The target, an HTH hxlR-type domain-containing protein from Pseudomonadota (possibly just one domain of it), had this sequence: MDINLLVKLTARAWSLPILAHLNRGVPGRQAPLLAATGAGRTAFAASLAHLAQLGLLERNPGHGHPLRPEFRLTATGQEAAAMAARLIGTVSGTAQDALLRRSWTVPILALTGQPRRFSAIRSDLSPITDRALSVSLKQLEDHDWLRRDLDLSQRVPFPIYSAANLGAELNRAIGLEGG

The starting binder, a 126-residue nanobody, had this one: QVQLQESGGGLVQAGGSLRLSCAASGSNISHLDMGWYRQAPGKEREFVAGIISDVFTNYADSVKGRFTISRDNAKNTVYLQMNSLKPEDTAVYYCAVDGPDSSSGSYGDGDYGLYWGQGTQVTVSS

Here is the predicted structure of the unmutated complex.
Amino acid sequence: MDINLLVKLTARAWSLPILAHLNRGVPGRQAPLLAATGAGRTAFAASLAHLAQLGLLERNPGHGHPLRPEFRLTATGQEAAAMAARLIGTVSGTAQDALLRRSWTVPILALTGQPRRFSAIRSDLSPITDRALSVSLKQLEDHDWLRRDLDLSQRVPFPIYSAANLGAELNRAIGLEGG
Amino acid sequence: QVQLQESGGGLVQAGGSLRLSCAASGSNISHLDMGWYRQAPGKEREFVAGIISDVFTNYADSVKGRFTISRDNAKNTVYLQMNSLKPEDTAVYYCAVDGPDSSSGSYGDGDYGLYWGQGTQVTVSS
């Protein structure tokens, strides 16, 4: 899985929870997945449609009721679902699990296994805006999932960011090492 | 409670076209899964077409390639475009919707939790 797919995947709040529950064996039908995720129907429908458009989810022909079809993971979807299950499992039982569903959390953590400066992160996460990146970095720092340090190796010091604590565990669970 | 109003039925010659409409109203009706069933005299009601999660369409084999289901979410209205109509398409056509309080779905009698319209007659003459 590359960073571009990861950014697209996390553009909907319920994509990761849906994938994680499918990996765990929850039936690929709307009612069980709604119950398992706790999502609202509108947000769930948007995330489900998004997963199909990305080629991660498809209809399972010959299964389900005509108005309640069954869905299944594609081969690419199985890889994404295994990652989603690792991410959800890492934050399970914490008060901070909602942060994982924010659209830039996972992409930022994927890129910060090694220290990175703001401009490097922004370049790899185009089309993110400066404001969206600043807000997301601050949220992750405030939750100790990201550490902000000052790099003094050059004439003008600059901030660098690296995944820390639970954020470092999440970086390992994503598996995009070495960028 | 969900209320359904079908329209667009009528008499048409074989090979002709009709467009059925079904408007849903009531509370909590946004993005409901909707579809069409039909019942010919002396036969059981059968599935025709559905649109699920606003994206996935499903068709009975007998209508694939001839019928197209579509939806206008702003109006909570589903449409069935019926082309190349045959005498065997003659039936009362019912709109169906999977209700907003449908639970995790007993499929024991198949249609549990569906709401139904009053039906609109489609008659295809040879």

The site on the target comprised helical residues (Gln30 to Pro32, Leu34, and several from Arg41 to Gln53), strand residues (Leu57 to Arg59, Phe71) and loop residues (Arg29, Gly64 to Pro69). Numbering is sequential along each chain, with no antibody scheme applied, and residues are the binder's unless marked as the target's. All structures and outcomes here were computed, and none was measured. Each variant was made from, and compared with, the working design, meaning the best so far.

The starting nanobody had no reliably modelled position on the target, so Phe56Arg, in CDR2, replaced a ring with no assignable contacts. Modelled with the target, this variant was seemingly a weaker binder. Its placement was also uncertain, leaving no structural explanation.

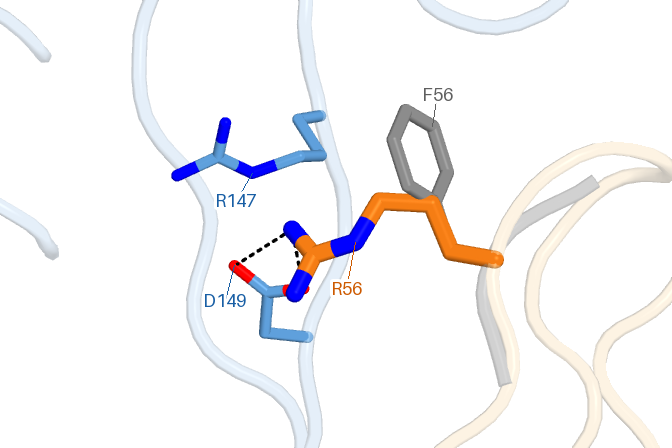
Phe56Arg near target Arg147 and Asp149, with the old binder overlaid on the new pose, the old side chain gray, the new one orange and target residues blue. Dashes in these pictures mark polar contacts in a single prediction; the discussion ignores those that don't recur across predictions.

Pro100His + Ser103Tyr changed two CDR3 residues, neither with known partners. The pair tended to leave predicted binding about where it was. The added rings brought no dependable pose, and the starting design stayed.

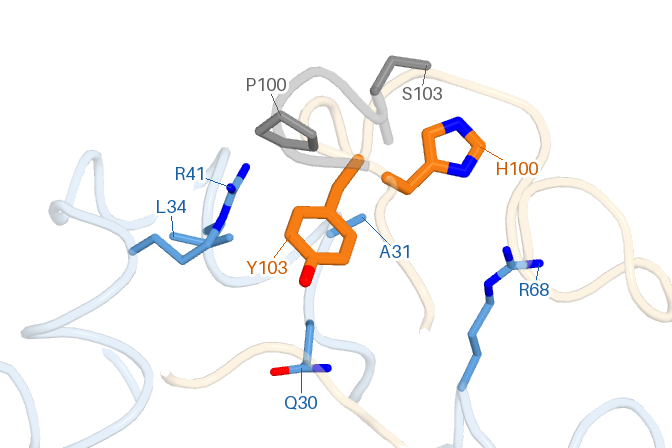
Pro100His + Ser103Tyr with target Gln30, Ala31, Leu34, Arg41 and Arg68.

Ile52Gln put a polar amide in place of a CDR2 hydrocarbon side chain whose contacts were likewise unknown. According to the prediction, it made the binder no better or worse at holding the target. With neither complex well defined, this said little about the position, and the swap was not kept.

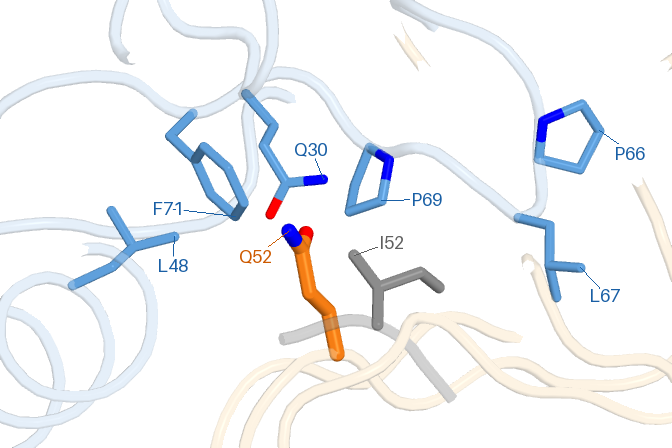
Ile52Gln with target Gln30, Leu48, Pro66, Leu67, Pro69 and Phe71.

Ser102Tyr enlarged a CDR3 serine that had no established contact. It probably impaired binding, going by the model. The nanobody again found no settled position, so the cause could not be traced.

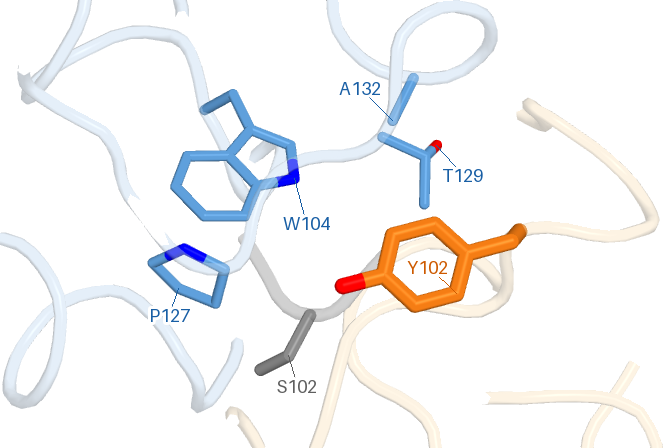
Ser102Tyr near target Trp104, Pro127, Thr129 and Ala132, with the old binder overlaid on the new pose.

Asp98Tyr + Ser104Phe replaced two small polar CDR3 residues, still without identifiable partners, with aromatics. This variant was predicted to bind more loosely. No trustworthy interface emerged, and the two swaps could not be judged separately.

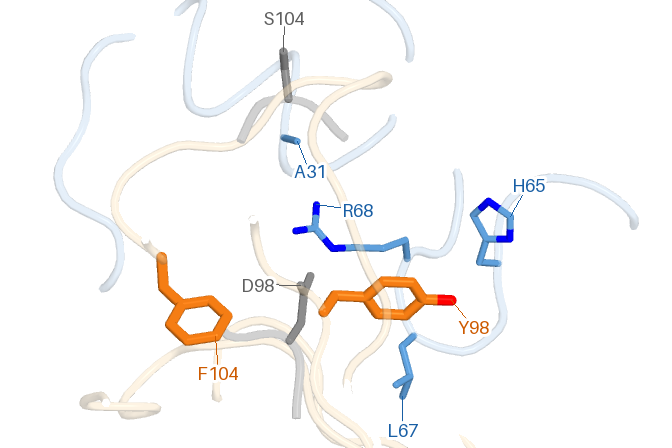
Asp98Tyr + Ser104Phe with target Ala31, His65, Leu67 and Arg68.

Gly110Ser gave a side chain to a CDR3 glycine with no defined contacts. In the modelled complex it was seemingly a stronger binder, and it became the working design. A credible pose appeared, in which the Ser110 backbone hydrogen-bonded to target Arg68. Because the bond used the backbone, serine may have helped indirectly, by restricting a flexible loop to a suitable shape.

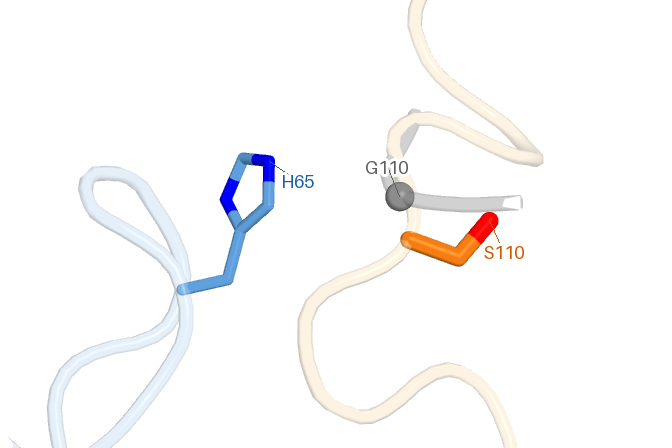
Gly110Ser with target His65.

Ile52Gly removed a CDR2 side chain that now rested against target Leu67 and Pro69. This swap worsened predicted binding greatly. The pose became unreliable, suggesting that these nonpolar target residues needed covering. Glutamine, tolerated earlier, had at least retained bulk, although it was tested before there was a clear pose to lose.

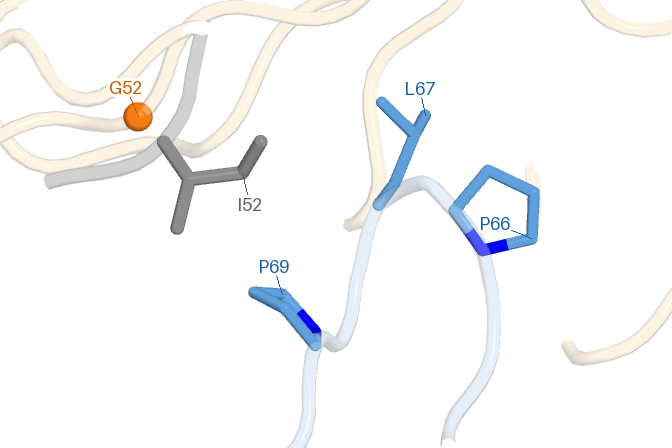
Ile52Gly, overlaid on the earlier pose, with target Pro66, Leu67 and Pro69.

Asp33Asn + Pro100Leu altered a CDR1 aspartate that hydrogen-bonded to target Gln30 and a CDR3 proline with no lasting contact. According to the prediction, the pair made the binder far better at holding the target, and both swaps were carried forward. Asn33 kept the bond to target Gln30 and added one to the backbone of target Leu67. Leu100 lay against target Gln30, while Phe56 lost contact with target Leu48. An amide can donate hydrogen bonds where a carboxylate cannot, and leucine reaches further than proline, so either swap or both could have been responsible.

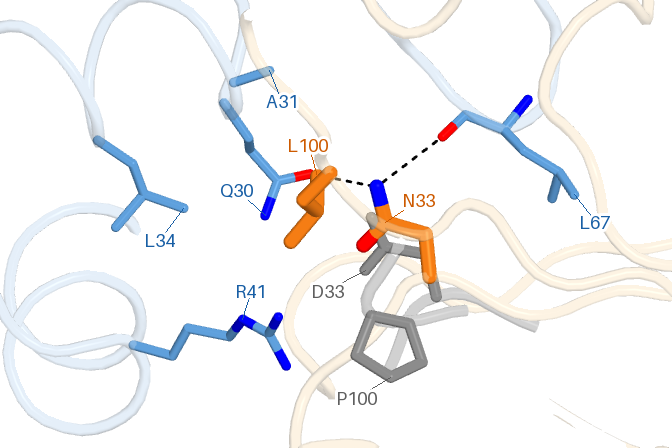
Asp33Asn + Pro100Leu with target Gln30, Ala31, Leu34, Arg41 and Leu67.

Asp98Trp replaced a CDR3 aspartate that lay against target Arg68 and formed a salt bridge with it. The model indicated that this probably impaired binding severely. No dependable pose remained. Tryptophan removed the charge pairing and added considerable bulk, and either could have done the damage. The earlier variant containing Tyr98 had pointed the same way, though less cleanly.

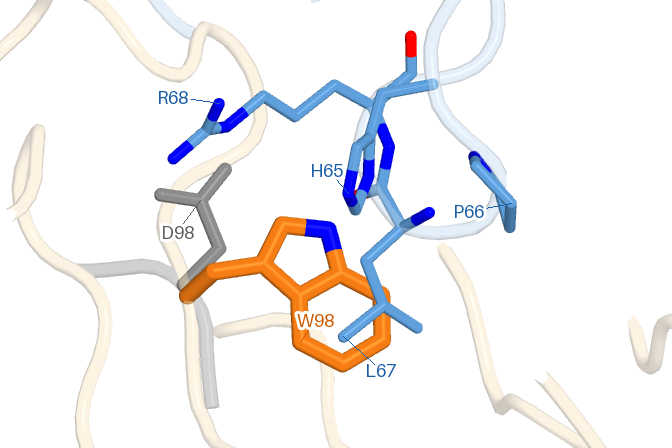
Asp98Trp, overlaid on the earlier pose, with target His65, Pro66, Leu67 and Arg68.

Asn33Val + Leu114Trp changed the CDR1 residue bonded to target Gln30 and Leu67, along with a CDR3 leucine touching target His65 and Leu67. The variant was expected to bind far more loosely. It could no longer be placed with confidence. Valine cannot make side-chain hydrogen bonds, and tryptophan may have crowded the target loop, but their shares of the loss were unknown.

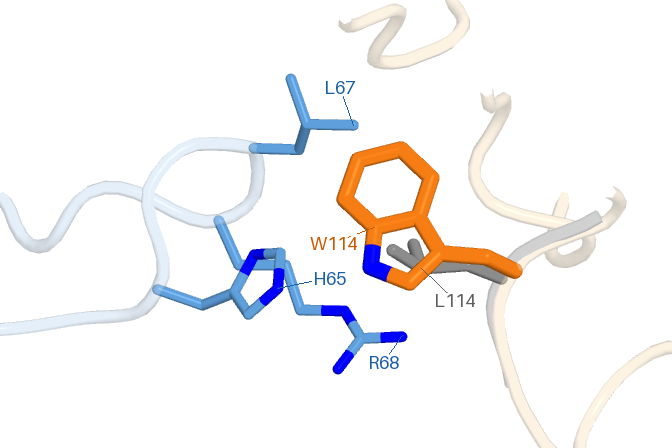
Leu114Trp, overlaid on the earlier pose, with target His65, Leu67 and Arg68.

Ser53Glu lengthened a CDR2 serine that hydrogen-bonded to target Gln30. Modelled in complex, it was seemingly a weaker binder. Yet Glu53 kept that bond and also packed against target Gln30, Phe44, Ala45 and Leu48. These surroundings were largely nonpolar, so the cost of stripping water from a carboxylate probably outweighed the extra contact.

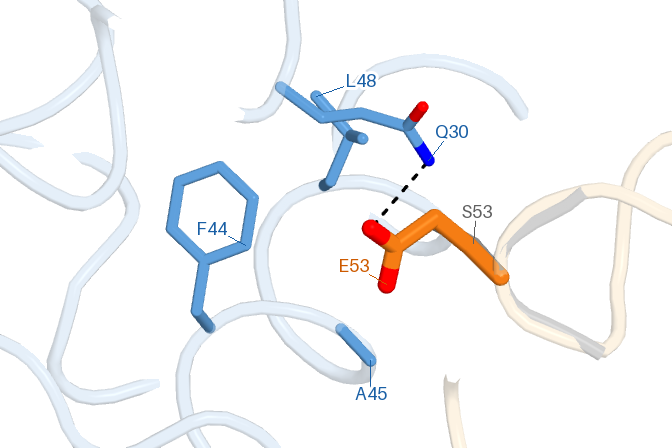
Ser53Glu with target Gln30, Phe44, Ala45 and Leu48.

Gly113Ser + Leu114Met changed a CDR3 glycine that only grazed target Arg68 and the neighboring leucine on target His65 and Leu67. Together they tended to worsen computed binding. Ser113 hydrogen-bonded to target Arg68, and Met114 kept leucine's partners. Elsewhere, Tyr37 gained contact with target Leu67, and the Leu100 backbone bonded to target Arg41. These contacts did not explain the decline.

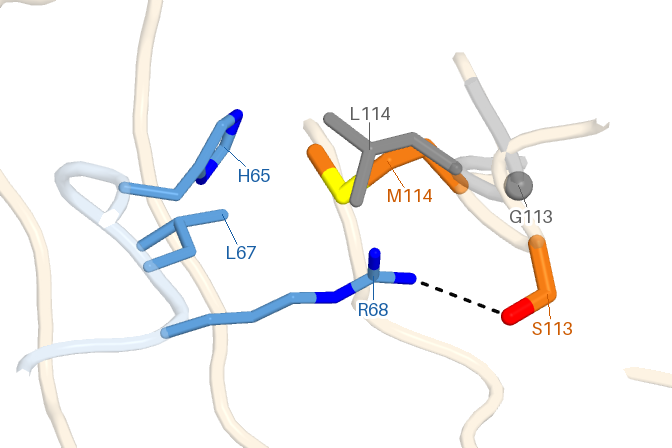
Gly113Ser + Leu114Met with target His65, Leu67 and Arg68.

Ser53Ile returned to the CDR2 serine bonded to target Gln30. According to the prediction, it made the binder better at holding the target, and it joined the working design. Ile53 gave up the hydrogen bond and settled against target Leu48 and Phe71, while Phe56 gained contact with target Arg59. Taken with the glutamate result, this suggested that the patch rewarded hydrophobic bulk more than a polar bond.

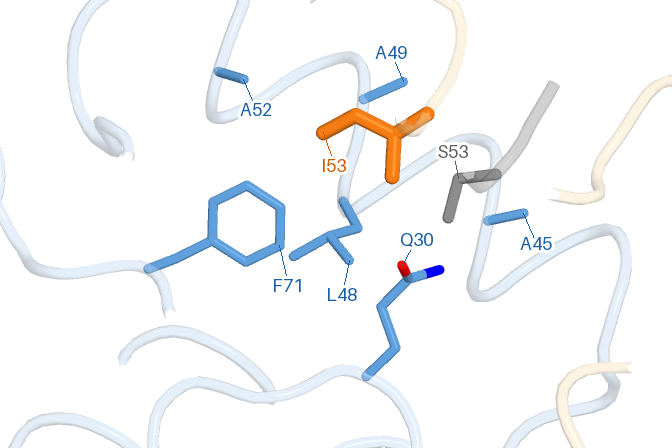
Ser53Ile with target Gln30, Ala45, Leu48, Ala49, Ala52 and Phe71.

Leu100Ile + Tyr112Asn came next, both in CDR3. By now Leu100 touched target Gln30 and Leu34 and bonded through its backbone to target Arg41, while the Tyr112 backbone bonded to target Arg68. In the model, the pair probably impaired binding. Asn112 preserved the backbone bond, but Ile100 retained only the contact with target Gln30. Phe56 also left target Arg59, and His31 met target Ala46. Isoleucine branches nearer the backbone and may have fitted less well, although the loss of the tyrosine could also have mattered.

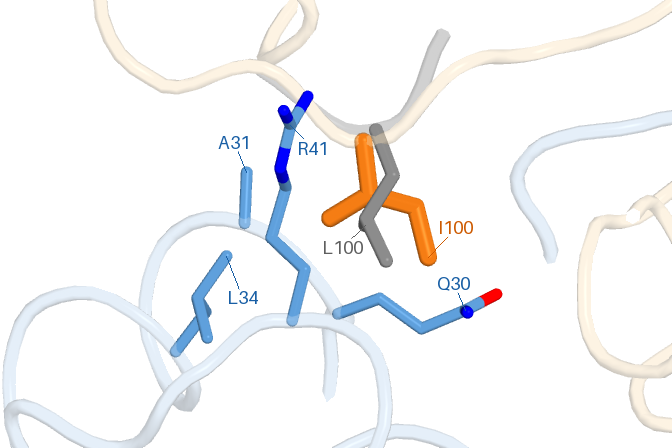
Leu100Ile with target Gln30, Ala31, Leu34 and Arg41.

Gly50Ser + Phe56Tyr added a hydroxyl at two CDR2 positions, a glycine that brushed target Leu67 and a ring set against target Ala52, Arg59 and Phe71. The variant was predicted to bind much like the working design and was not adopted. Tyr56 kept the ring's partners, and Ser50 only skimmed target Pro66 and Leu67. Asn58 traded its bond to the backbone of target Pro66 for one to target Arg59, and Tyr37 lost its bond to target His65. Asn33 gained packing on target Leu67, as did Leu114 on target Arg68. The gains and losses may simply have balanced.

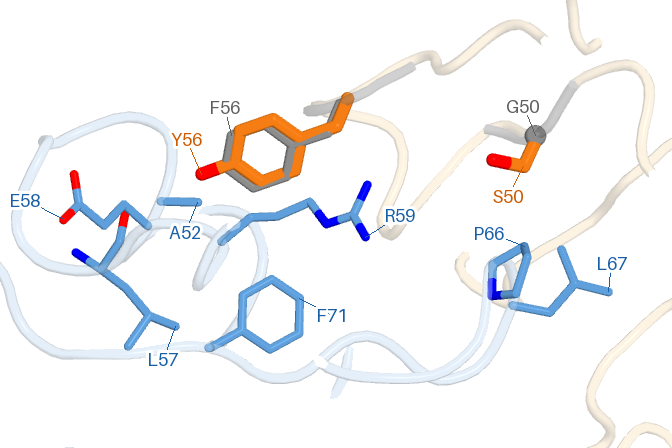
Gly50Ser + Phe56Tyr with target Ala52, Leu57, Glu58, Arg59, Pro66, Leu67 and Phe71.

Leu114Ser shortened the CDR3 leucine resting on target Leu67. As modelled, it was seemingly a weaker binder. Ser114 lost that packing and made only glancing contact with target Arg68, so the leucine had probably supplied useful nonpolar surface. The paired swaps to tryptophan and methionine had also fared worse, consistent with a preference for leucine's size and shape.

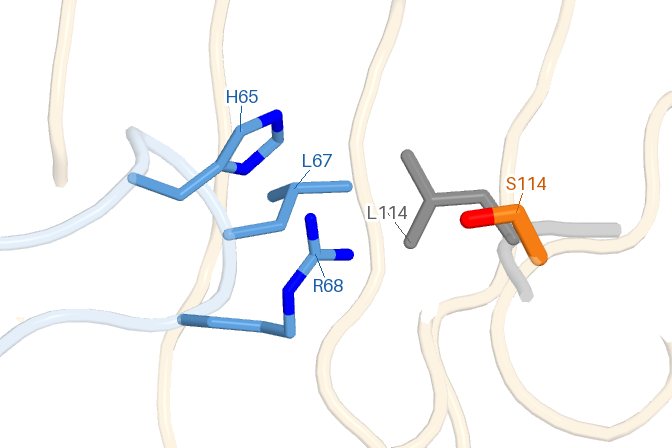
Leu114Ser with target His65, Leu67 and Arg68.

Phe56His + Asn58Thr changed the CDR2 ring on target Ala52, Arg59 and Phe71, and the asparagine bonded to the backbone of target Pro66. The pair tended to worsen predicted binding. His56 held no steady contact, and Thr58 scarcely reached target Arg59. Ile52 lost target Leu67, and Val55 lost target Ala49 and Ala52. New packing by Asn33, Ile53 and Leu114, on target Leu67, Ala49 and Arg68 respectively, evidently did not compensate. A smaller, more polar ring may have loosened CDR2, though the threonine could have contributed.

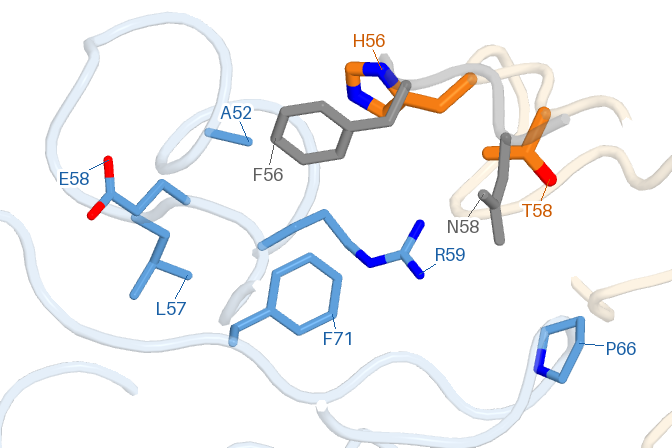
Phe56His + Asn58Thr with target Ala52, Leu57, Glu58, Arg59, Pro66 and Phe71.

The best design overall carried Asp33Asn + Ser53Ile + Pro100Leu + Gly110Ser: QVQLQESGGGLVQAGGSLRLSCAASGSNISHLNMGWYRQAPGKEREFVAGIIIDVFTNYADSVKGRFTISRDNAKNTVYLQMNSLKPEDTAVYYCAVDGLDSSSGSYGDSDYGLYWGQGTQVTVSS

It was predicted to bind far better than the starting nanobody, although its modelled interface was only moderately certain.

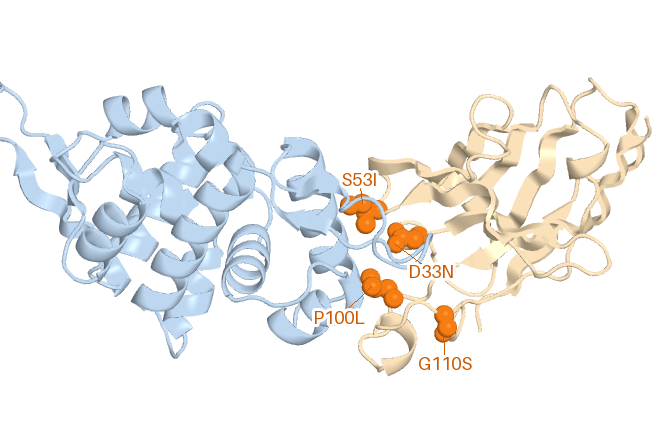
The final complex, with the target pale blue, the binder pale orange and side chains differing from the start as orange spheres.

The predictions favored a hydrophobic CDR2, with Ile52 on target Leu67, Pro69 and Phe71, Ile53 on target Leu48 and Phe71, and phenylalanine or perhaps tyrosine at 56. Around the target loop they favored a small acidic residue at 98 to pair with target Arg68, leucine at 114 to cover target Leu67, and serine over glycine at 110. Near target Gln30 they favored a hydrogen-bonding amide at 33 together with leucine at 100. Framework Tyr37 and Phe47 also lay on target Leu67, and Asp109 formed a salt bridge with target Arg29, but none of these was varied.

The predictions argued against stripping the side chain from 52, putting an acid at 53, an aromatic at 98 or a small polar residue at 114. Less certainly, they disfavored arginine or histidine at 56 and valine at 33 paired with tryptophan at 114. Extra contacts alone did not ensure better predicted binding, and the designs that fared best matched nonpolar patches with nonpolar side chains while keeping the salt bridge to target Arg68.